Editing a nanobody against the intracellular domain of MgtE

The target, from a magnesium transporter MgtE intracellular domain-containing protein: MNIKTSSHYGLDKKAIDDLIESLDNQELENVPNIVKTIDSVQLAYFLSTSISDHKEKLVNILDQHLLSDALVHVVPDLQVEIIEILGIENTAKLLKLLDVEDIVAIVKDLDRKSIENVLYYLPNATQKLVEELLS

The starting nanobody: QVKLEESGGGLVQAGRSLRLSCAASEHLDSFGAMGWFRQAPGKERESVAVIFGNGGYTSYADSVKGRFTISRDNAKKTLYLQMNSLKPEDTAVYYCAALEPGPYGKYSWGQGTQVTVSS

Structure prediction before any mutation:
């Protein structure tokens, strides 16, 4: 999708309203159709501005590729919140879809225990490379 | 496609309890959401309770909060709805639903189980 202007990325009111309605009414099969009308930056913006109920639902049902693409665009505090919603094992599945540099950028802002726990579930080669770049 | 089979419905007096069960043909971990919906005669189907992920987050309709509890048993591949303090307004066909895995999944639905609450 070609986004026409920078103001369009964060303010597509129809898509936001439709997404909120679908989440509120548990019409969850509508979510993929709505999300494919927005890009990863717009999805990151929605996650950044949504209430906790919407974050909990969306993070659990959203396709992992779409969520991983959005994750790199959110601030560290929200990254931590998303990781807490997903849990350690599901976070590792999400991070496996990212380049090592993006993994490092995300995990560097976690506390040490969380870093160790997430990295443990990554493939050994990925774990070692991420640990090397963090040091 | 997942197969879902509801059981546990029936006729019950107001104030009593029922527990609905939904047996799934697949492991429940593969669904981002599973839930119970209901349809009363002449009304649209509405969400009752949905459980997300491996059971970390639940969402209930306002009309059932505090009375109904959704839960799952992954070993038995079974979703439950414990319905306490039943009211005549809870009379409906109750459907189990699971959001099929994948980026474009749709709800798979069971065939429904009738719950009738007499006053």

The site is mostly helical. The target's loop residue Gln26 touches the binder's framework and CDR2, its Asp53, Glu56, Lys57 and Asn60 face CDR2, and its Glu29 faces CDR3. Both binder loops meet the target's hydrophobic Leu28 and Ile61. Numbering is sequential along each chain, not by an antibody scheme.

All structures and binding effects here are computed predictions, not measurements. Each variant is built on the baseline, the best design so far, and compared with it.

When G32N and Y57S are introduced, predicted binding declines sharply, and no reliable pose emerges. The binder's Gly32, in CDR1, only grazes the target's Asn60 and Ile61. Its Tyr57, in CDR2, hydrogen-bonds to the target's Asp53 and lies against Glu56 and Lys57. Serine is probably too short to do the same, though either edit could be responsible.

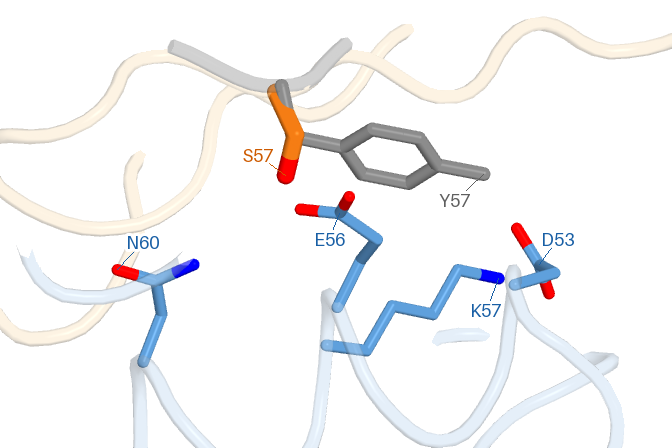
Y57S overlaid on the earlier pose near Asp53, Glu56, Lys57 and Asn60, with the old side chain gray, the new one orange and target residues blue. These views use one predicted model apiece and draw its polar contacts as dashes; only those that persist from model to model count as bonds in the text.

The G53A, Y107H form is predicted to grip far less tightly and cannot be placed with confidence. The binder's Gly53, in CDR2, brushes the target's Asn60. Its Tyr107, in CDR3, covers the target's Leu28 and Glu29 and hydrogen-bonds to the Gln26 backbone. A smaller, more polar histidine may cover leucine poorly, but the edits cannot be separated.

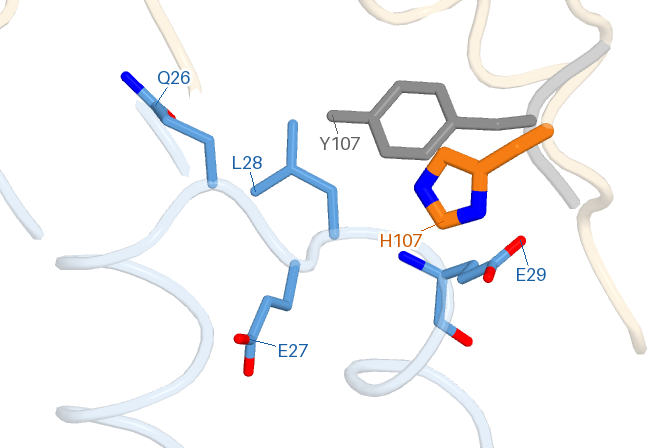
Y107H overlaid on the earlier pose near target Gln26, Glu27, Leu28 and Glu29.

What Y57W produces is much weaker predicted binding, with an uncertain pose. Tryptophan keeps an aromatic ring but is bulkier and lacks the hydroxyl that can bond to the target's Asp53. Aromatic character alone appears insufficient here.

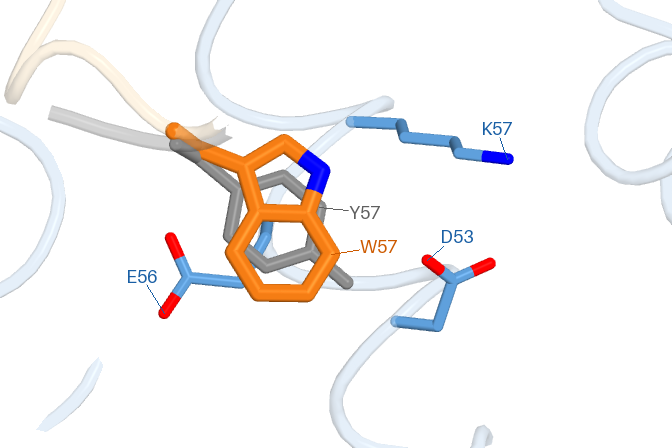
Y57W overlaid on the earlier pose near target Asp53, Glu56 and Lys57.

G32H with Y107K probably makes a far worse binder, and the model settles on no pose. Histidine adds bulk near the target's Asn60 and Ile61, while lysine trades a ring for a flexible, charged chain. Any attraction to the target's Glu29 apparently fails to rescue the pair.

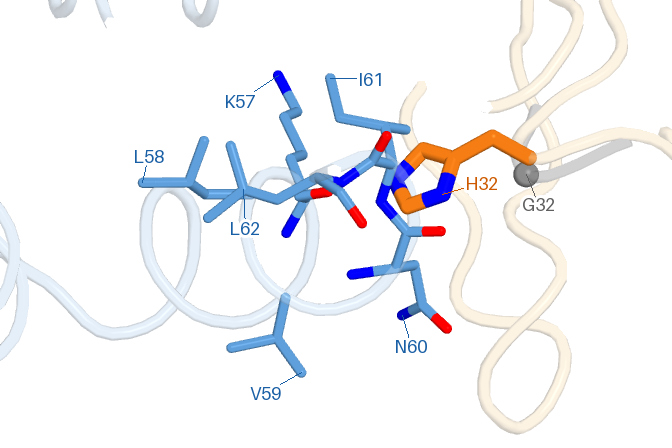
G32H overlaid on the earlier pose near target residues Lys57 through Leu62.

Versus the baseline, F52Q with S59Y is predicted to bind much worse, without a dependable pose. In the binder's CDR2, Phe52 rests against the target's Leu28, Lys57, Asn60 and Ile61, and Ser59 hydrogen-bonds to Gln26 and Lys57. Glutamine gives up a broad nonpolar face, and tyrosine may crowd the space serine occupies; either could matter.

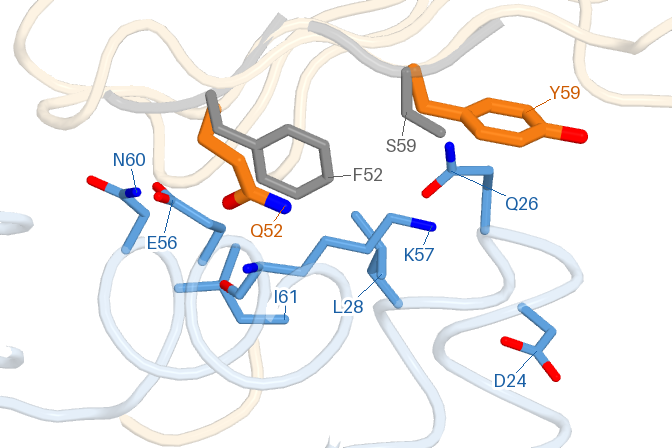
F52Q and S59Y overlaid on the earlier pose near target Gln26, Leu28, Lys57, Asn60 and Ile61.

The verdict on E100Q with Y107F is improved predicted binding, and both edits enter the baseline. Phe107 gives up the hydrogen bond to the target's Gln26 backbone but still covers Leu28 and Glu29, keeping its own backbone bond to Glu29. The binder's Pro101 gains contact with the target's Ile61. Position 100, also in CDR3, makes no lasting contact before or after, though removing its negative charge might help near an acidic surface. Neither edit can take the credit alone.

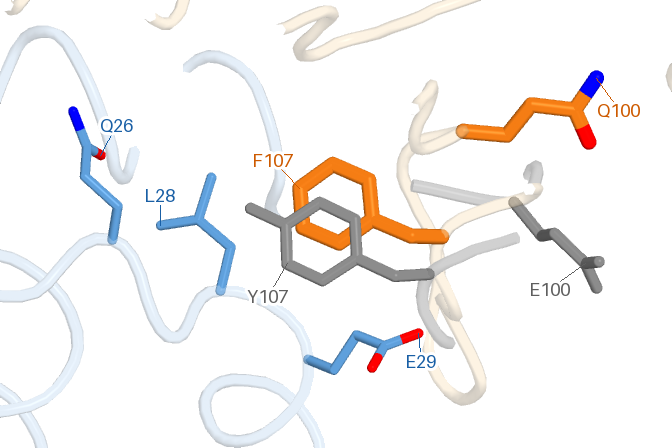
Y107F and E100Q, shown with target Gln26, Leu28 and Glu29.

When G102R is introduced into this new baseline, predicted binding falls steeply and the pose becomes unreliable. The binder's Gly102, in CDR3, forms a backbone-to-backbone hydrogen bond with the target's Ile61. That close approach may depend on glycine's small size and flexibility.

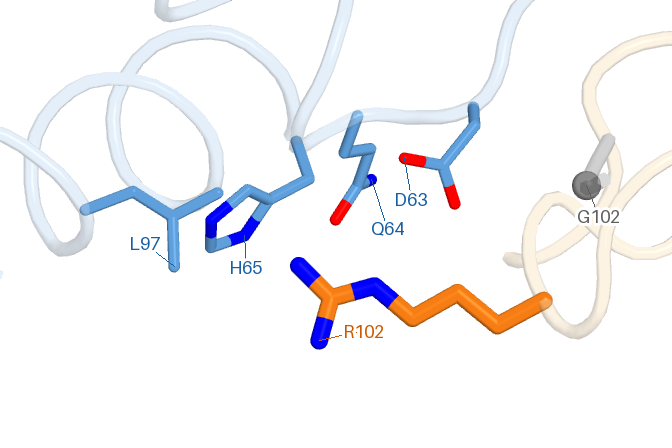
G102R near target Asp63, Gln64, His65 and Leu97.

The Y57L form is expected to grip much less tightly. Leucine still lies against the target's Glu56 and Lys57 but loses all contact with Asp53, including the hydrogen bond. Together with the tryptophan result, this suggests that the position needs tyrosine's shape and polar tip.

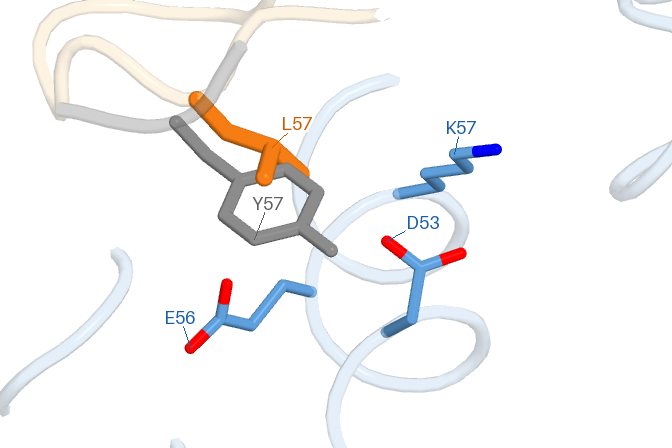
Y57L near target Asp53, Glu56 and Lys57.

What L99A produces is far weaker computed binding, with no trustworthy pose. The binder's Leu99, in CDR3, touches the target's Leu28 and Ile61. Shortening it to a methyl group probably leaves a gap in this hydrophobic cluster.

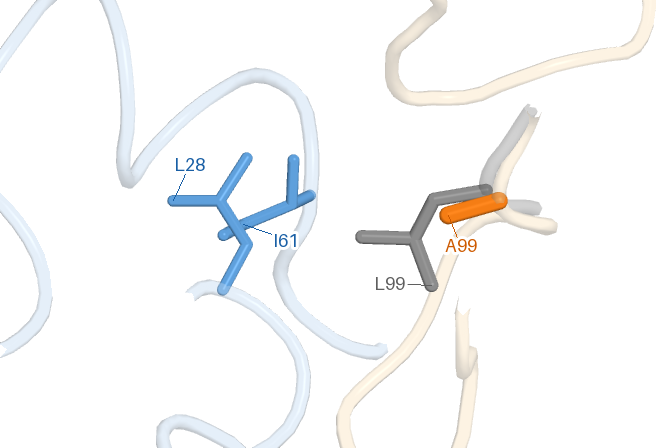
L99A overlaid on the earlier pose near target Leu28 and Ile61.

G102F probably makes a worse binder. The new ring reaches the target's His65, but the backbone bond to Ile61 disappears, and the binder's Pro103 leaves the target's Asp63. As with arginine, a large side chain seems to disturb how the loop sits.

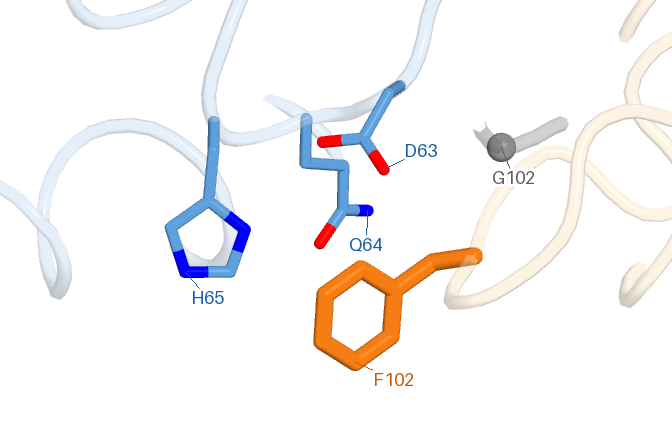
G102F near target Asp63, Gln64 and His65.

Versus the baseline, G53H with F107V is predicted to bind worse. His53 only skims the target's Asn60 and Asn90. Val107 still touches the target's Leu28 and Glu29 but loses the backbone bond to Glu29, and the binder's Phe52 comes off Leu28. New hydrogen bonds, from the binder's Ser47 to the target's Gln26 and from its Asn54 to the target's Leu86 backbone, apparently do not compensate.

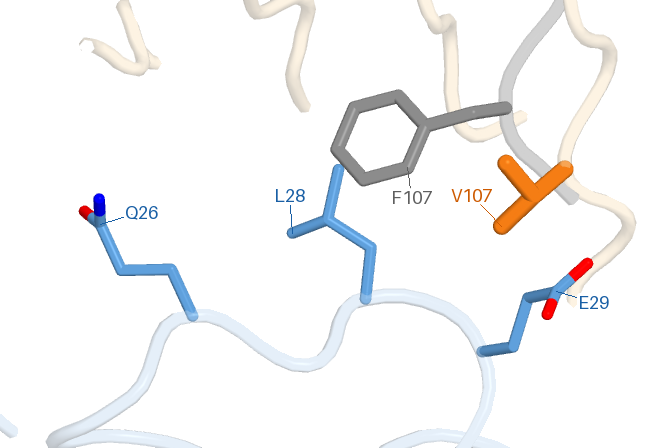
F107V near target Gln26, Leu28 and Glu29.

The verdict on F52Y is improved predicted binding, and it joins the baseline. The ring keeps its contacts with the target's Leu28, Lys57, Asn60 and Ile61, and now also touches and hydrogen-bonds to Gln26. The binder's Ser59 gains a backbone bond to that glutamine, while its framework Ser47 loses touch with it. The added hydroxyl probably helps by finding a polar partner without sacrificing the ring's packing.

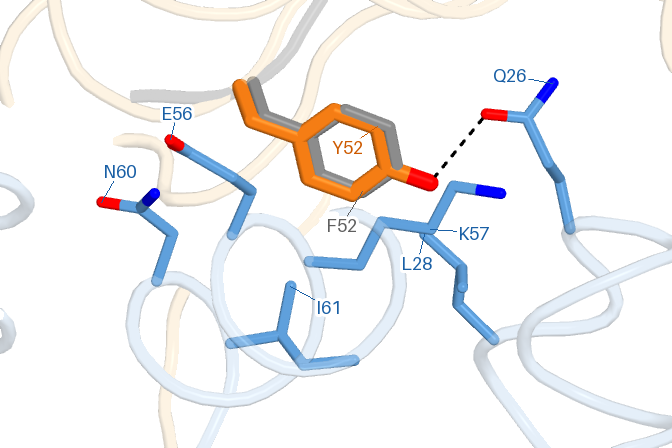
F52Y near target Gln26, Leu28, Glu56, Lys57, Asn60 and Ile61.

When V50Q and N54H are introduced into CDR2, predicted binding declines greatly. Gln50 leans on the target's Gln26 as valine did, and His54 adds only glancing contact with the target's Asn60 and Leu86 to that with Asn90. The binder's Ser47 returns to Gln26, but its Ser59 loses the backbone bond there. These modest shifts do not fully explain so large a drop.

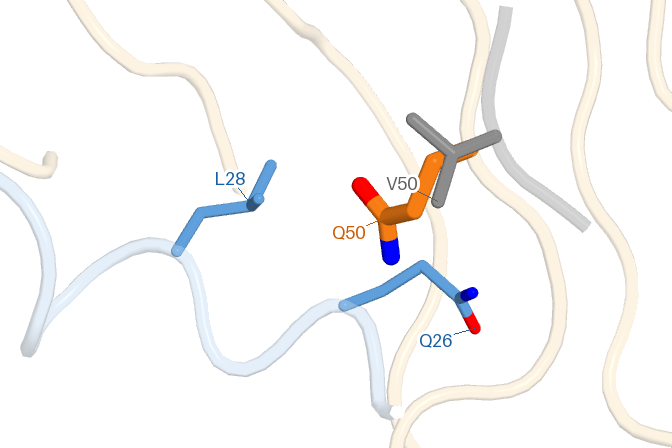
V50Q near target Gln26 and Leu28.

The A33F, V50S form is modelled to grip less tightly. In CDR1, Phe33 presses on the target's Gln26 and Leu28, whereas alanine only brushed Leu28 and Ile61. Ser50, however, retains little contact with Gln26. The binder's Ser47 again returns, and Ser59 again loses its backbone bond. Both variants replacing Val50 thus disturb the same bond, although each carries a second edit.

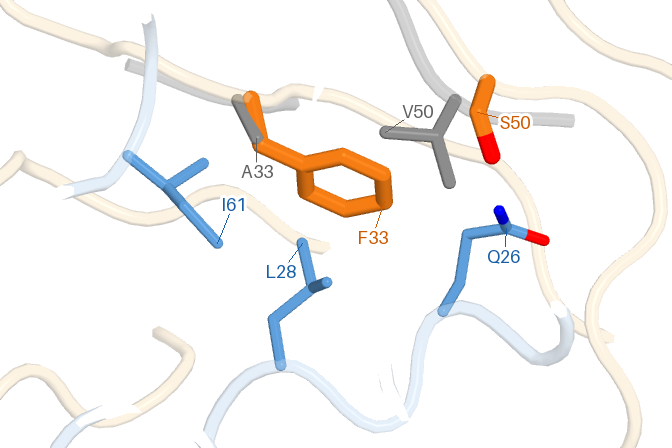
A33F and V50S near target Gln26, Leu28 and Ile61.

What F107R produces is much weaker predicted binding, with the pose left in doubt. Arginine could in principle pair with the target's Glu29, but it replaces the ring covering both that residue and Leu28. This single edit suggests that nonpolar coverage matters more here than opposite charge.

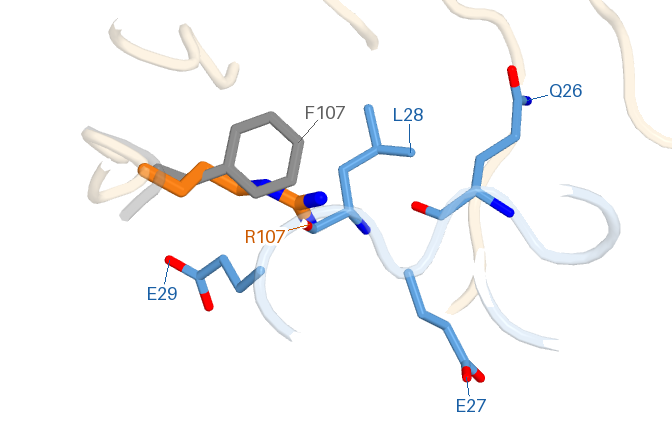
F107R overlaid on the earlier pose near target Gln26, Glu27, Leu28 and Glu29.

G53Q with F107K probably makes a far worse binder, for which no convincing pose appears. Glutamine adds bulk near the target's Asn60, and lysine removes the ring from Leu28 and Glu29. The result fits the arginine variant, though the glycine replacement may contribute.

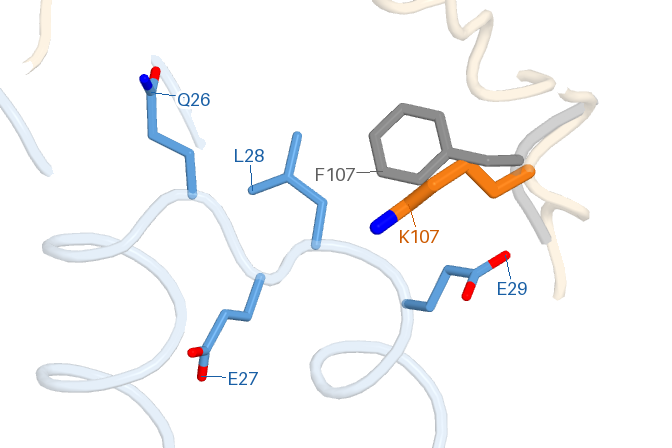
F107K overlaid on the earlier pose near target Gln26, Glu27, Leu28 and Glu29.

Versus the baseline, G32T with K106N is predicted to bind much worse. Thr32 only grazes the target's Ile61, Leu62 and Asp63, and the binder's Pro101 comes away from Ile61. Position 106, in CDR3, makes no persistent contact in either form. Threonine may displace CDR3, or the lost positive charge may matter; the contacts do not settle which.

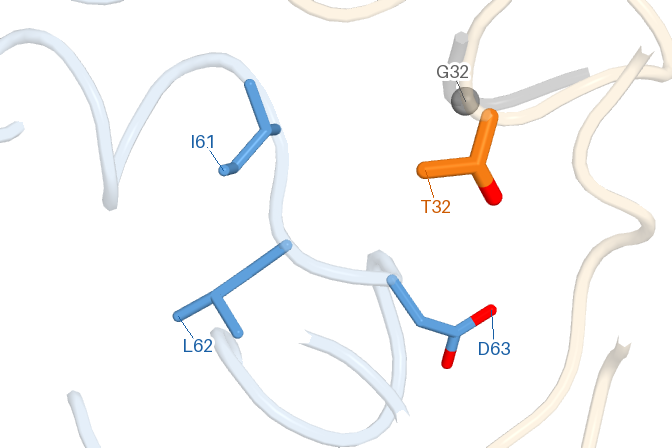
G32T near target Ile61, Leu62 and Asp63, with the old binder overlaid on the new pose.

The best design carries F52Y, E100Q and Y107F. It is predicted to bind far better than the start, with a confidently modelled interface.

Its sequence: QVKLEESGGGLVQAGRSLRLSCAASEHLDSFGAMGWFRQAPGKERESVAVIYGNGGYTSYADSVKGRFTISRDNAKKTLYLQMNSLKPEDTAVYYCAALQPGPYGKFSWGQGTQVTVSS

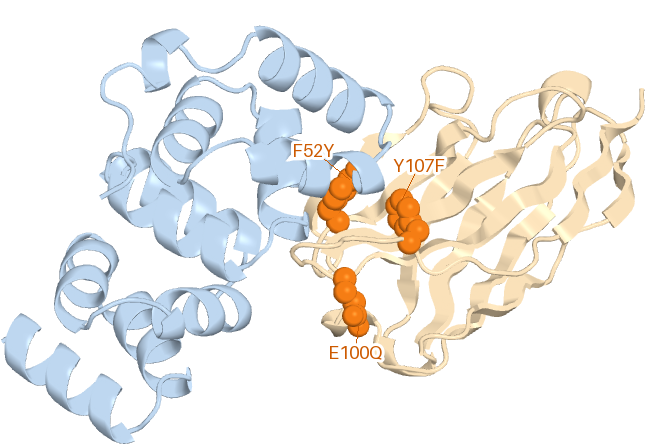
The final complex, with the target pale blue, the binder pale orange and the changed side chains as orange spheres.

The predictions favor a binder that covers the target's Leu28 and Ile61 with nonpolar surface and offers hydrogen bonds to its Gln26 and Asp53. In CDR2, that means tyrosine at 52, spanning the hydrophobic patch and Gln26, and tyrosine at 57, reaching Asp53. Val50 and Ser59 complete the setting around Gln26. In CDR3, they favor Leu99 and Pro101 against the target's Ile61, Pro103 against Asp63, and phenylalanine at 107 over Leu28 and Glu29, a choice tested alongside neutral Gln100.

They disfavor positive charge at binder position 107, shortening Leu99, replacing Tyr57 and putting large side chains on Gly102. Keeping the binder's Gly32 and Gly53 also looks prudent, although those were only changed alongside other edits.